# Side-chain swaps in a minibinder against an archaeal ferredoxin

The target was a ferredoxin from Archaea.

Target sequence: MTHKAIVVDQMRCNGCQICEIHCSRIKEGKVWLEASRIRIFPFYPGIDIAVVCQQCENAPCMDACPVDAFYRDKGTDAVLIDQEKCVGCRSCIKACPIGAIHLHPEGKKAIKCDLCGGDPECVKRCPENALEYRMTPFDAKKSPDEIAEDIKKKFMITG

Starting binder: GPKEKIVIKIIRKNLRIIIDILKILKEEKDKKEGKKTLKRVVKRRLKKILEQLEAIKSPSEAIFIVKKLQDDKVLDKIVKKVLQ

Structure prediction before any mutation:
Amino acid sequence: MTHKAIVVDQMRCNGCQICEIHCSRIKEGKVWLEASRIRIFPFYPGIDIAVVCQQCENAPCMDACPVDAFYRDKGTDAVLIDQEKCVGCRSCIKACPIGAIHLHPEGKKAIKCDLCGGDPECVKRCPENALEYRMTPFDAKKSPDEIAEDIKKKFMITG
Amino acid sequence: GPKEKIVIKIIRKNLRIIIDILKILKEEKDKKEGKKTLKRVVKRRLKKILEQLEAIKSPSEAIFIVKKLQDDKVLDKIVKKVLQ
Repeated sequence: MTHKAIVVDQMRCNGCQICEIHCSRIKEGKVWLEASRIRIFPFYPGIDIAVVCQQCENAPCMDACPVDAFYRDKGTDAVLIDQEKCVGCRSCIKACPIGAIHLHPEGKKAIKCDLCGGDPECVKRCPENALEYRMTPFDAKKSPDEIAEDIKKKFMITG
Repeated sequence: GPKEKIVIKIIRKNLRIIIDILKILKEEKDKKEGKKTLKRVVKRRLKKILEQLEAIKSPSEAIFIVKKLQDDKVLDKIVKKVLQ
């Protein structure tokens, strides 16, 4: 099965955080890295991992929500969070296998990528073209730790 | 030599990124917190450039210039006068 998600080429990503800048500007009206829905995490020297929700078909975050705040967007099939229903319990955060959900720094409700309604700003703005909005298999998900380790091994082998 | 060419390419890449971020900083002129955040991201990139310059023992003038660019007032001046 395939679905549209923001696919990250972790070998192209240089950790510049321009995606966080633009994501927070469009979602919050100001530059606010802590409120960005796509996030850059440093793991090893020279290895930064971009983490963004993969819009899972069998979304563990939806299953974990005790107030049924999660739903699917009709147009994009993105997994969305009804901010009025969310109580900030963190159940979805704990359930996400890749850590793509976090609490809004001020509002303390869960936030994640919503694909910008099918026109993701981060994809348009990435100077390294490390982000692509495209059809991708649901089954290919590694944790940020596993991705960082894979990249580290490639550096040791190639050179 | 070949190692210097690789370091220069890395420096140029980081400078292009810095220019892009400074253009965003110009757009944020009325938002003090956003400006502070953007300057922090720029300074992180300048620090990476400084490390590369030191690794190839580049002239002290180049190191001095990069250190001066980490000053908020210098960054503000560049945004105002240079990035039109």

Every structure and every effect on binding described here came from computation, with no experimental measurement behind it.

## Helix 1 and the target's I18 to R25 stretch

The first variant swapped E to Q at position 27 of the binder, where the helix 1 glutamate formed a salt bridge with target R25. When this swap was modeled, the complex was destabilized, and the starting design remained the baseline. No reliable pose emerged. Glutamine has a similar size but no charge, so the lost attraction to R25 may have been responsible.

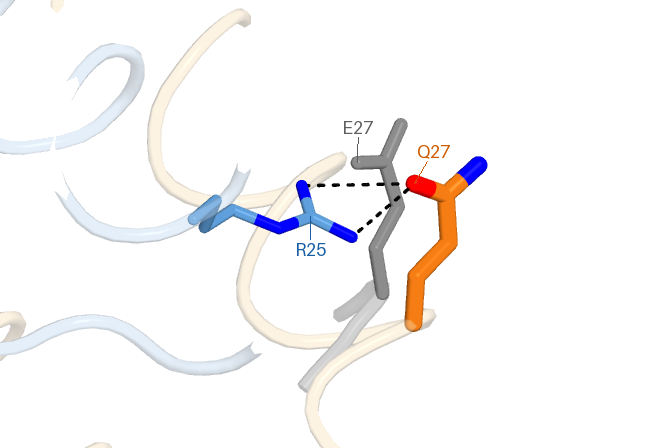
E to Q at binder position 27 beside target R25, with the old side chain gray, the new one orange and target residues blue. Throughout, dashed lines are the polar contacts of just the one model drawn; only those that persist from model to model count as bonds in the text.

The next variant combined N to S at position 14, I to V at position 21 and D to P at position 72. Binder I21 had packed against target I18, while binder N14 (helix 1) and D72 (helix 4) made no consistent contact. The complex was predicted to bind more tightly, and all three swaps entered the baseline.

In a shifted pose, V21 touched target I18 and I21. Binder L25 and T37 picked up target V31 and I21 respectively, while binder L38 lost both. Positions 14 and 72 still made no lasting contact. The smaller valine may have let the helices settle differently, but no swap could be credited alone.

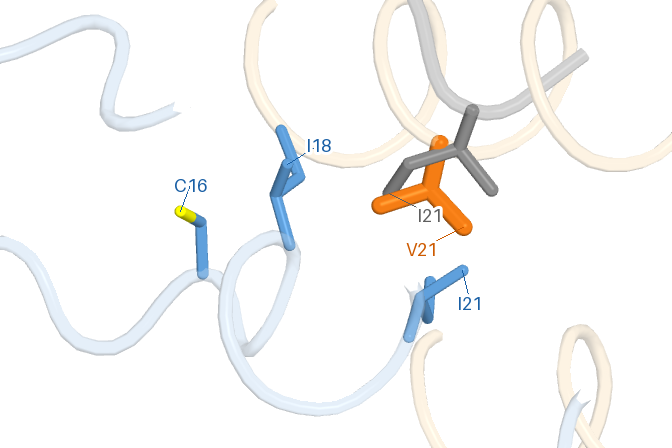
I to V at binder position 21, with target C16, I18 and I21.

## Helix 2 and the target's N14 to Q17 loop

Binder R45, on helix 2, now only grazed target N14, G15 and C16. Swapping R to H at position 45 was expected to leave a much weaker binder, and the baseline was kept. The variant could not be placed with confidence. Histidine is shorter and mostly neutral, although arginine's faint contacts did not explain so large a loss.

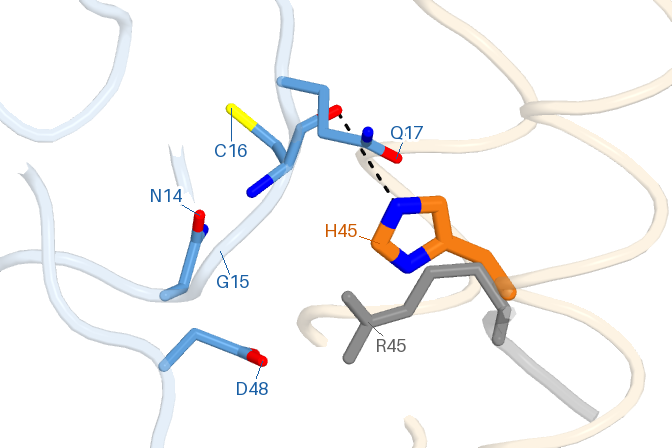
R to H at binder position 45, with target N14 to Q17 and D48.

Another variant changed the same lightly touching arginine, with R to K at position 45. In the model, this change seemed to hurt badly, and it was dropped. Again there was no dependable pose. Since lysine kept the positive charge, the position probably needed arginine's reach or its flat, hydrogen-bonding guanidinium group.

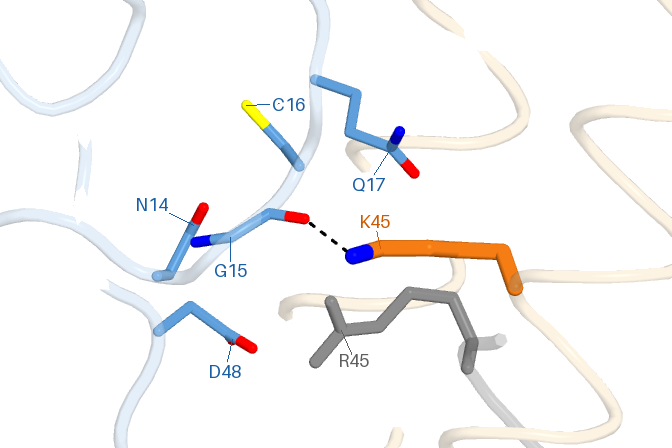
R to K at binder position 45, with target N14 to Q17 and D48.

Neighboring binder R44 lay against target Q17 and P42 and hydrogen-bonded to the backbone of target I40. After a swap of R to I at position 44, the binder was predicted to bind far more loosely, so arginine stayed. The pose became uncertain. A short, branched hydrocarbon cannot donate that hydrogen bond and probably could not span the same surface.

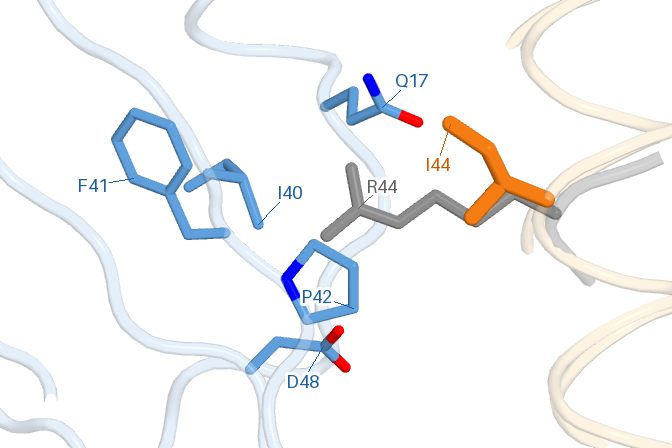
R to I at binder position 44, with target Q17, I40, P42 and D48.

R to M at position 44 put a longer, flexible side chain in place of the same packing and hydrogen bond. The modeled complex was destabilized, though less severely than with isoleucine, and the baseline stood. This variant also lacked a reliable pose. Methionine may have imitated arginine's hydrocarbon stem while missing its polar tip.

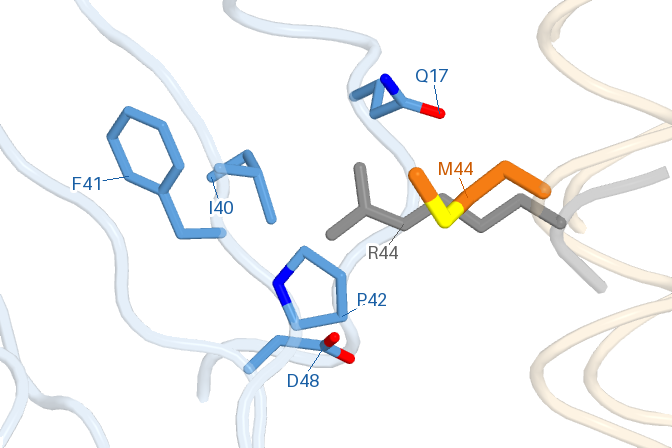
R to M at binder position 44, with target Q17, I40, P42 and D48.

## Helix 1 and the turn into helix 2

R to I at position 16 replaced a helix 1 residue that formed a salt bridge with target E128. The variant was predicted to bind about as tightly as the baseline and was not adopted. Binder I16 made no consistent contact. Elsewhere, binder E28 and D30 engaged target K30, and binder E33 approached the like-charged target E34. The bridge to E128 was apparently dispensable, or these other changes offset its loss.

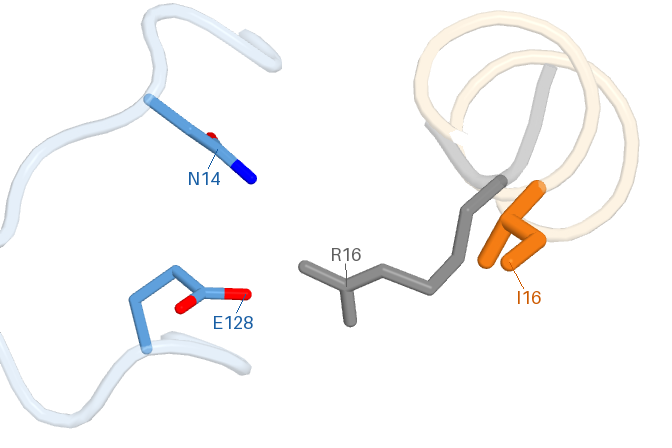
R to I at binder position 16, with target N14 and E128.

Three swaps then came together: I to L at position 24, E to D at position 27 and E to N at position 28. Binder I24 had packed against target I18 and made a backbone hydrogen bond with target R25. Binder E27 brushed R25, while E28, in the connecting loop, formed a salt bridge with it and touched target V31. The swaps were expected to leave a weaker binder, and none was retained.

Binder L24 packed against target I21 and H22 instead, D27 made no lasting contact, and N28 kept only V31. All three positions had let go of R25, a plausible cause that could not be assigned to one swap.

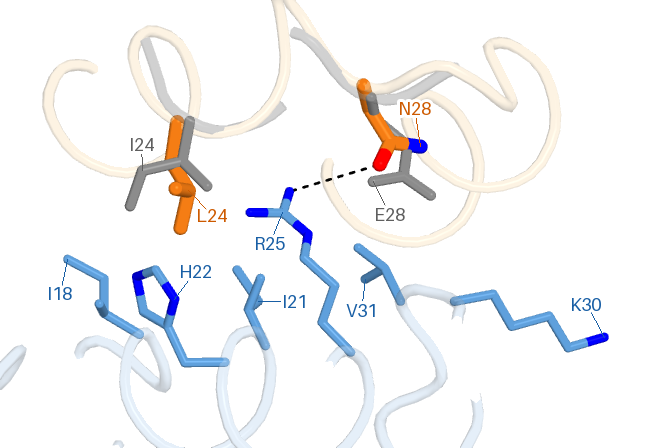
I to L at binder position 24 and E to N at position 28, with target I18, I21, H22, R25, K30 and V31.

E to S at position 33 changed a helix 2 glutamate that only skimmed target V31. The change seemed to help predicted binding, and S33 joined the baseline.

The serine itself just brushed target K30 and V31. Farther along, binder R40 gained contact with target E34, and binder K48 hydrogen-bonded to the backbone of target Y44 and I47. Some contacts were lost, including binder V21 with target I18 and binder E51 with target P45. Removing a negative charge near target E34 may have let helix 2 sit better, though serine's own contacts did not explain the gain.

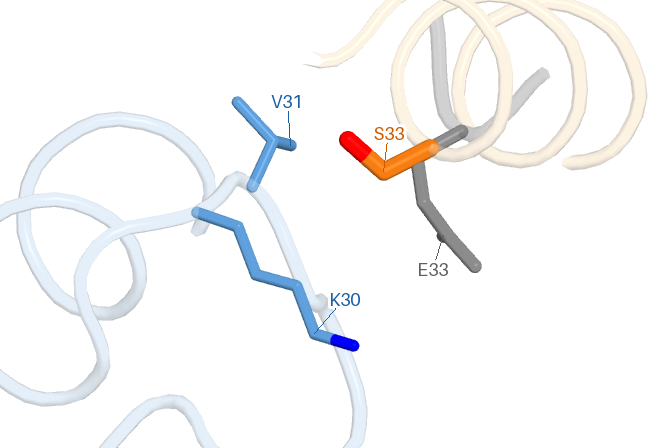
E to S at binder position 33, with target K30 and V31.

## Both helices, from the target's N14 loop to its P42 to D48 segment

The next variant carried V to W at position 21, R to M at position 44 and E to Y at position 51. Binder V21 had rested on target I21, R44 had held target Q17, P42 and the I40 backbone, and E51 had grazed target P45. After these swaps, the binder was predicted to bind much more loosely, and the baseline was unchanged. No trustworthy pose was found. Methionine at 44 had already been unfavorable alone, and tryptophan may have crowded the interface, but the effects could not be separated.

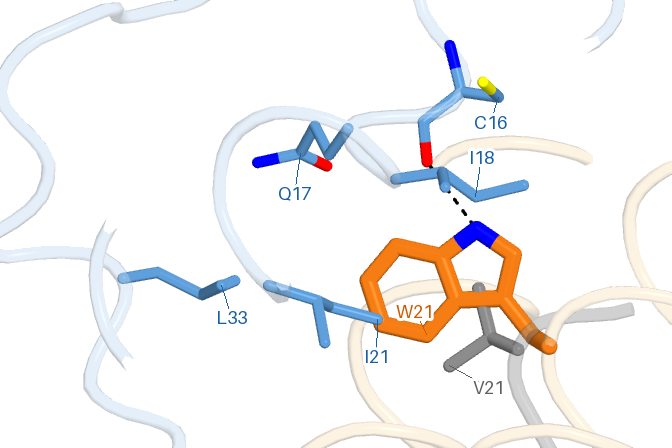
V to W at binder position 21, with target C16, Q17, I18, I21 and L33.

Another combined V to L at position 41, R to K at position 44 and R to Y at position 45, all on helix 2. Binder V41 had lightly touched target Q17 and L33, R44 had the contacts just described, and R45 hydrogen-bonded to the backbone of target G15. When these were modeled, the complex was strongly destabilized, and the variant was set aside.

The pose moved. Binder L41 packed against target Q17 and I21, K44 hydrogen-bonded to Q17, and Y45 bonded to the target C16 backbone. Binder I24 lost target I18, and binder L25 and T37 lost target I21. The new bonds apparently could not compensate, consistent with the earlier single swaps of either arginine.

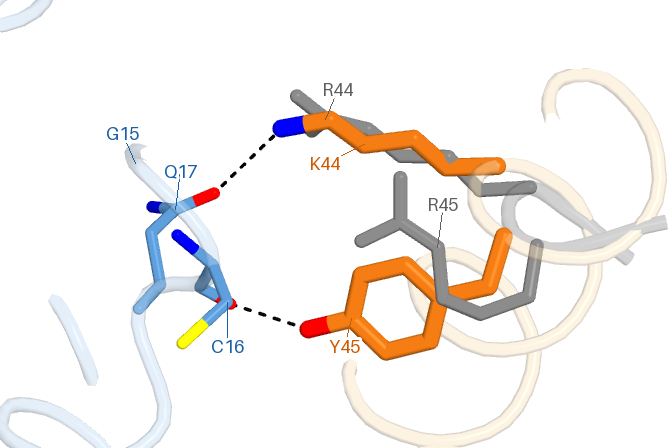
R to K at binder position 44 and R to Y at position 45, with the old binder laid onto the new pose beside target G15, C16 and Q17.

I to H at position 17 replaced a helix 1 side chain that packed against target C16. The complex was predicted to bind far less tightly than the baseline, so isoleucine was kept. Histidine still touched C16 and added packing and a hydrogen bond with target N14, but binder K48 lost its bonds to the target Y44 and I47 backbone. A polar ring may have fitted this spot poorly and disturbed helix 2 as well.

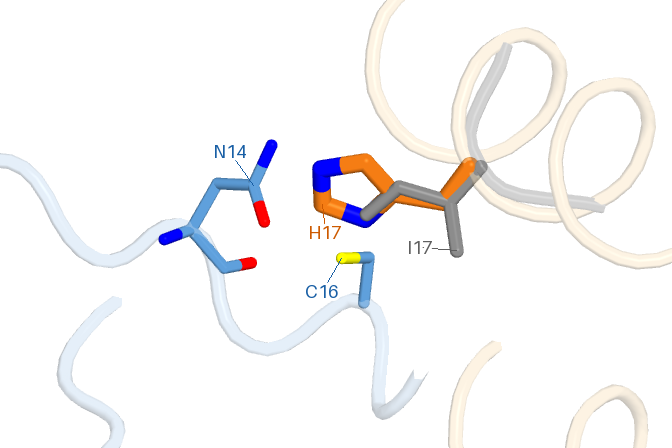
I to H at binder position 17, with target N14 and C16.

In the baseline, binder K48 made those backbone bonds and a salt bridge with target D48. Swapping K to R at position 48 was expected to give a stronger binder, and this variant became the baseline.

Arginine preserved lysine's interactions, added a hydrogen bond to the target F43 backbone and packed against target P42. Binder V21 also regained target I18, and binder Q52 reached target G46. The broad guanidinium group could probably serve several backbone carbonyls at once better than lysine's single amino group.

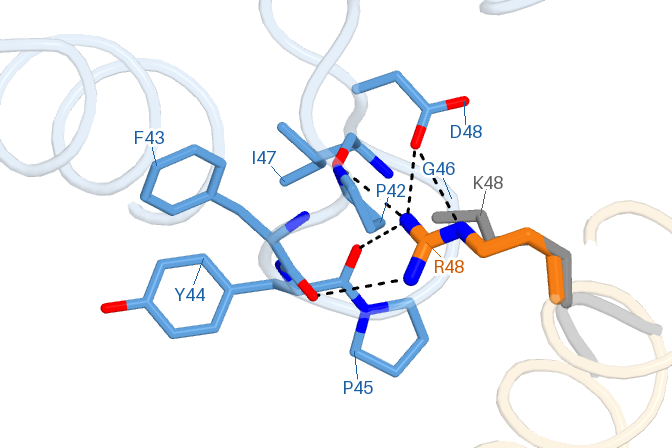
K to R at binder position 48, with target P42 to D48.

R to H at position 45 then returned on this baseline, where the arginine hydrogen-bonded to the target G15 backbone and formed a salt bridge with target D48. The change again seemed to hurt predicted binding severely and was discarded. In a displaced pose, histidine only skimmed target G15, C16 and Q17, while binder V21 and L25 lost target I21. Arginine's length and guanidinium group had probably linked two parts of the target and steadied the whole binder.

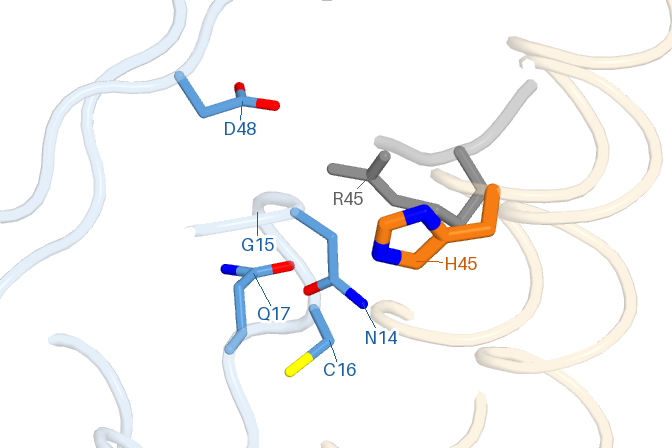
R to H at binder position 45, with target N14 to Q17 and D48.

K to E at position 13 reversed the charge of a helix 1 residue lying against target N14. After this swap, the binder was predicted to bind much as before, and lysine stayed. Glutamate barely reached N14. Binder R16 gained a salt bridge with target E128, R44 traded the target I40 backbone for that of G15, and R48 lost target F43. Charge at position 13 seemed to matter little.

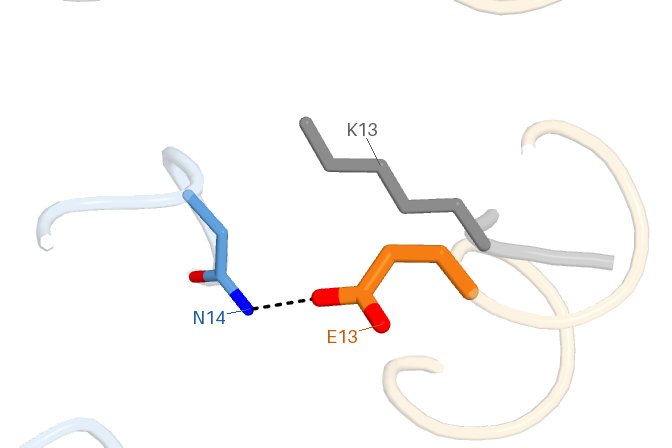
K to E at binder position 13, with target N14.

## The interface as a whole

The best design carried S14, V21, S33, R48 and P72. It had a confidently modeled interface and was predicted to bind far better than the starting design.

Best design: GPKEKIVIKIIRKSLRIIIDVLKILKEEKDKKSGKKTLKRVVKRRLKRILEQLEAIKSPSEAIFIVKKLQDPKVLDKIVKKVLQ

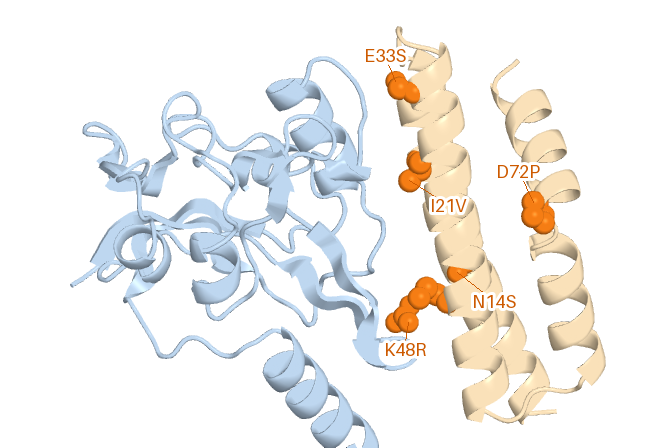
The whole final complex, with the target pale blue, the binder pale orange and side chains that differ from the start as orange spheres.

The predictions favored arginines at binder positions 44, 45 and 48, reaching the target backbone at G15, I40, F43, Y44 and I47, as well as the D48 side chain. Every variant that replaced R44 or R45 fared worse, and lysine fell short of arginine at both 45 and 48.

Beside this polar cluster, they favored modest aliphatic side chains at binder positions 17, 21, 24 and 25. Together with binder T37, these covered target C16, I18, I21, V31 and L33. Histidine at 17 was one to avoid, while the case against tryptophan at 21 rested only on a combined variant.

At the edge, the models favored glutamates at binder positions 27 and 28 near target R25, and serine over glutamate at 33. The charges at binder positions 13 and 16 appeared freer to change.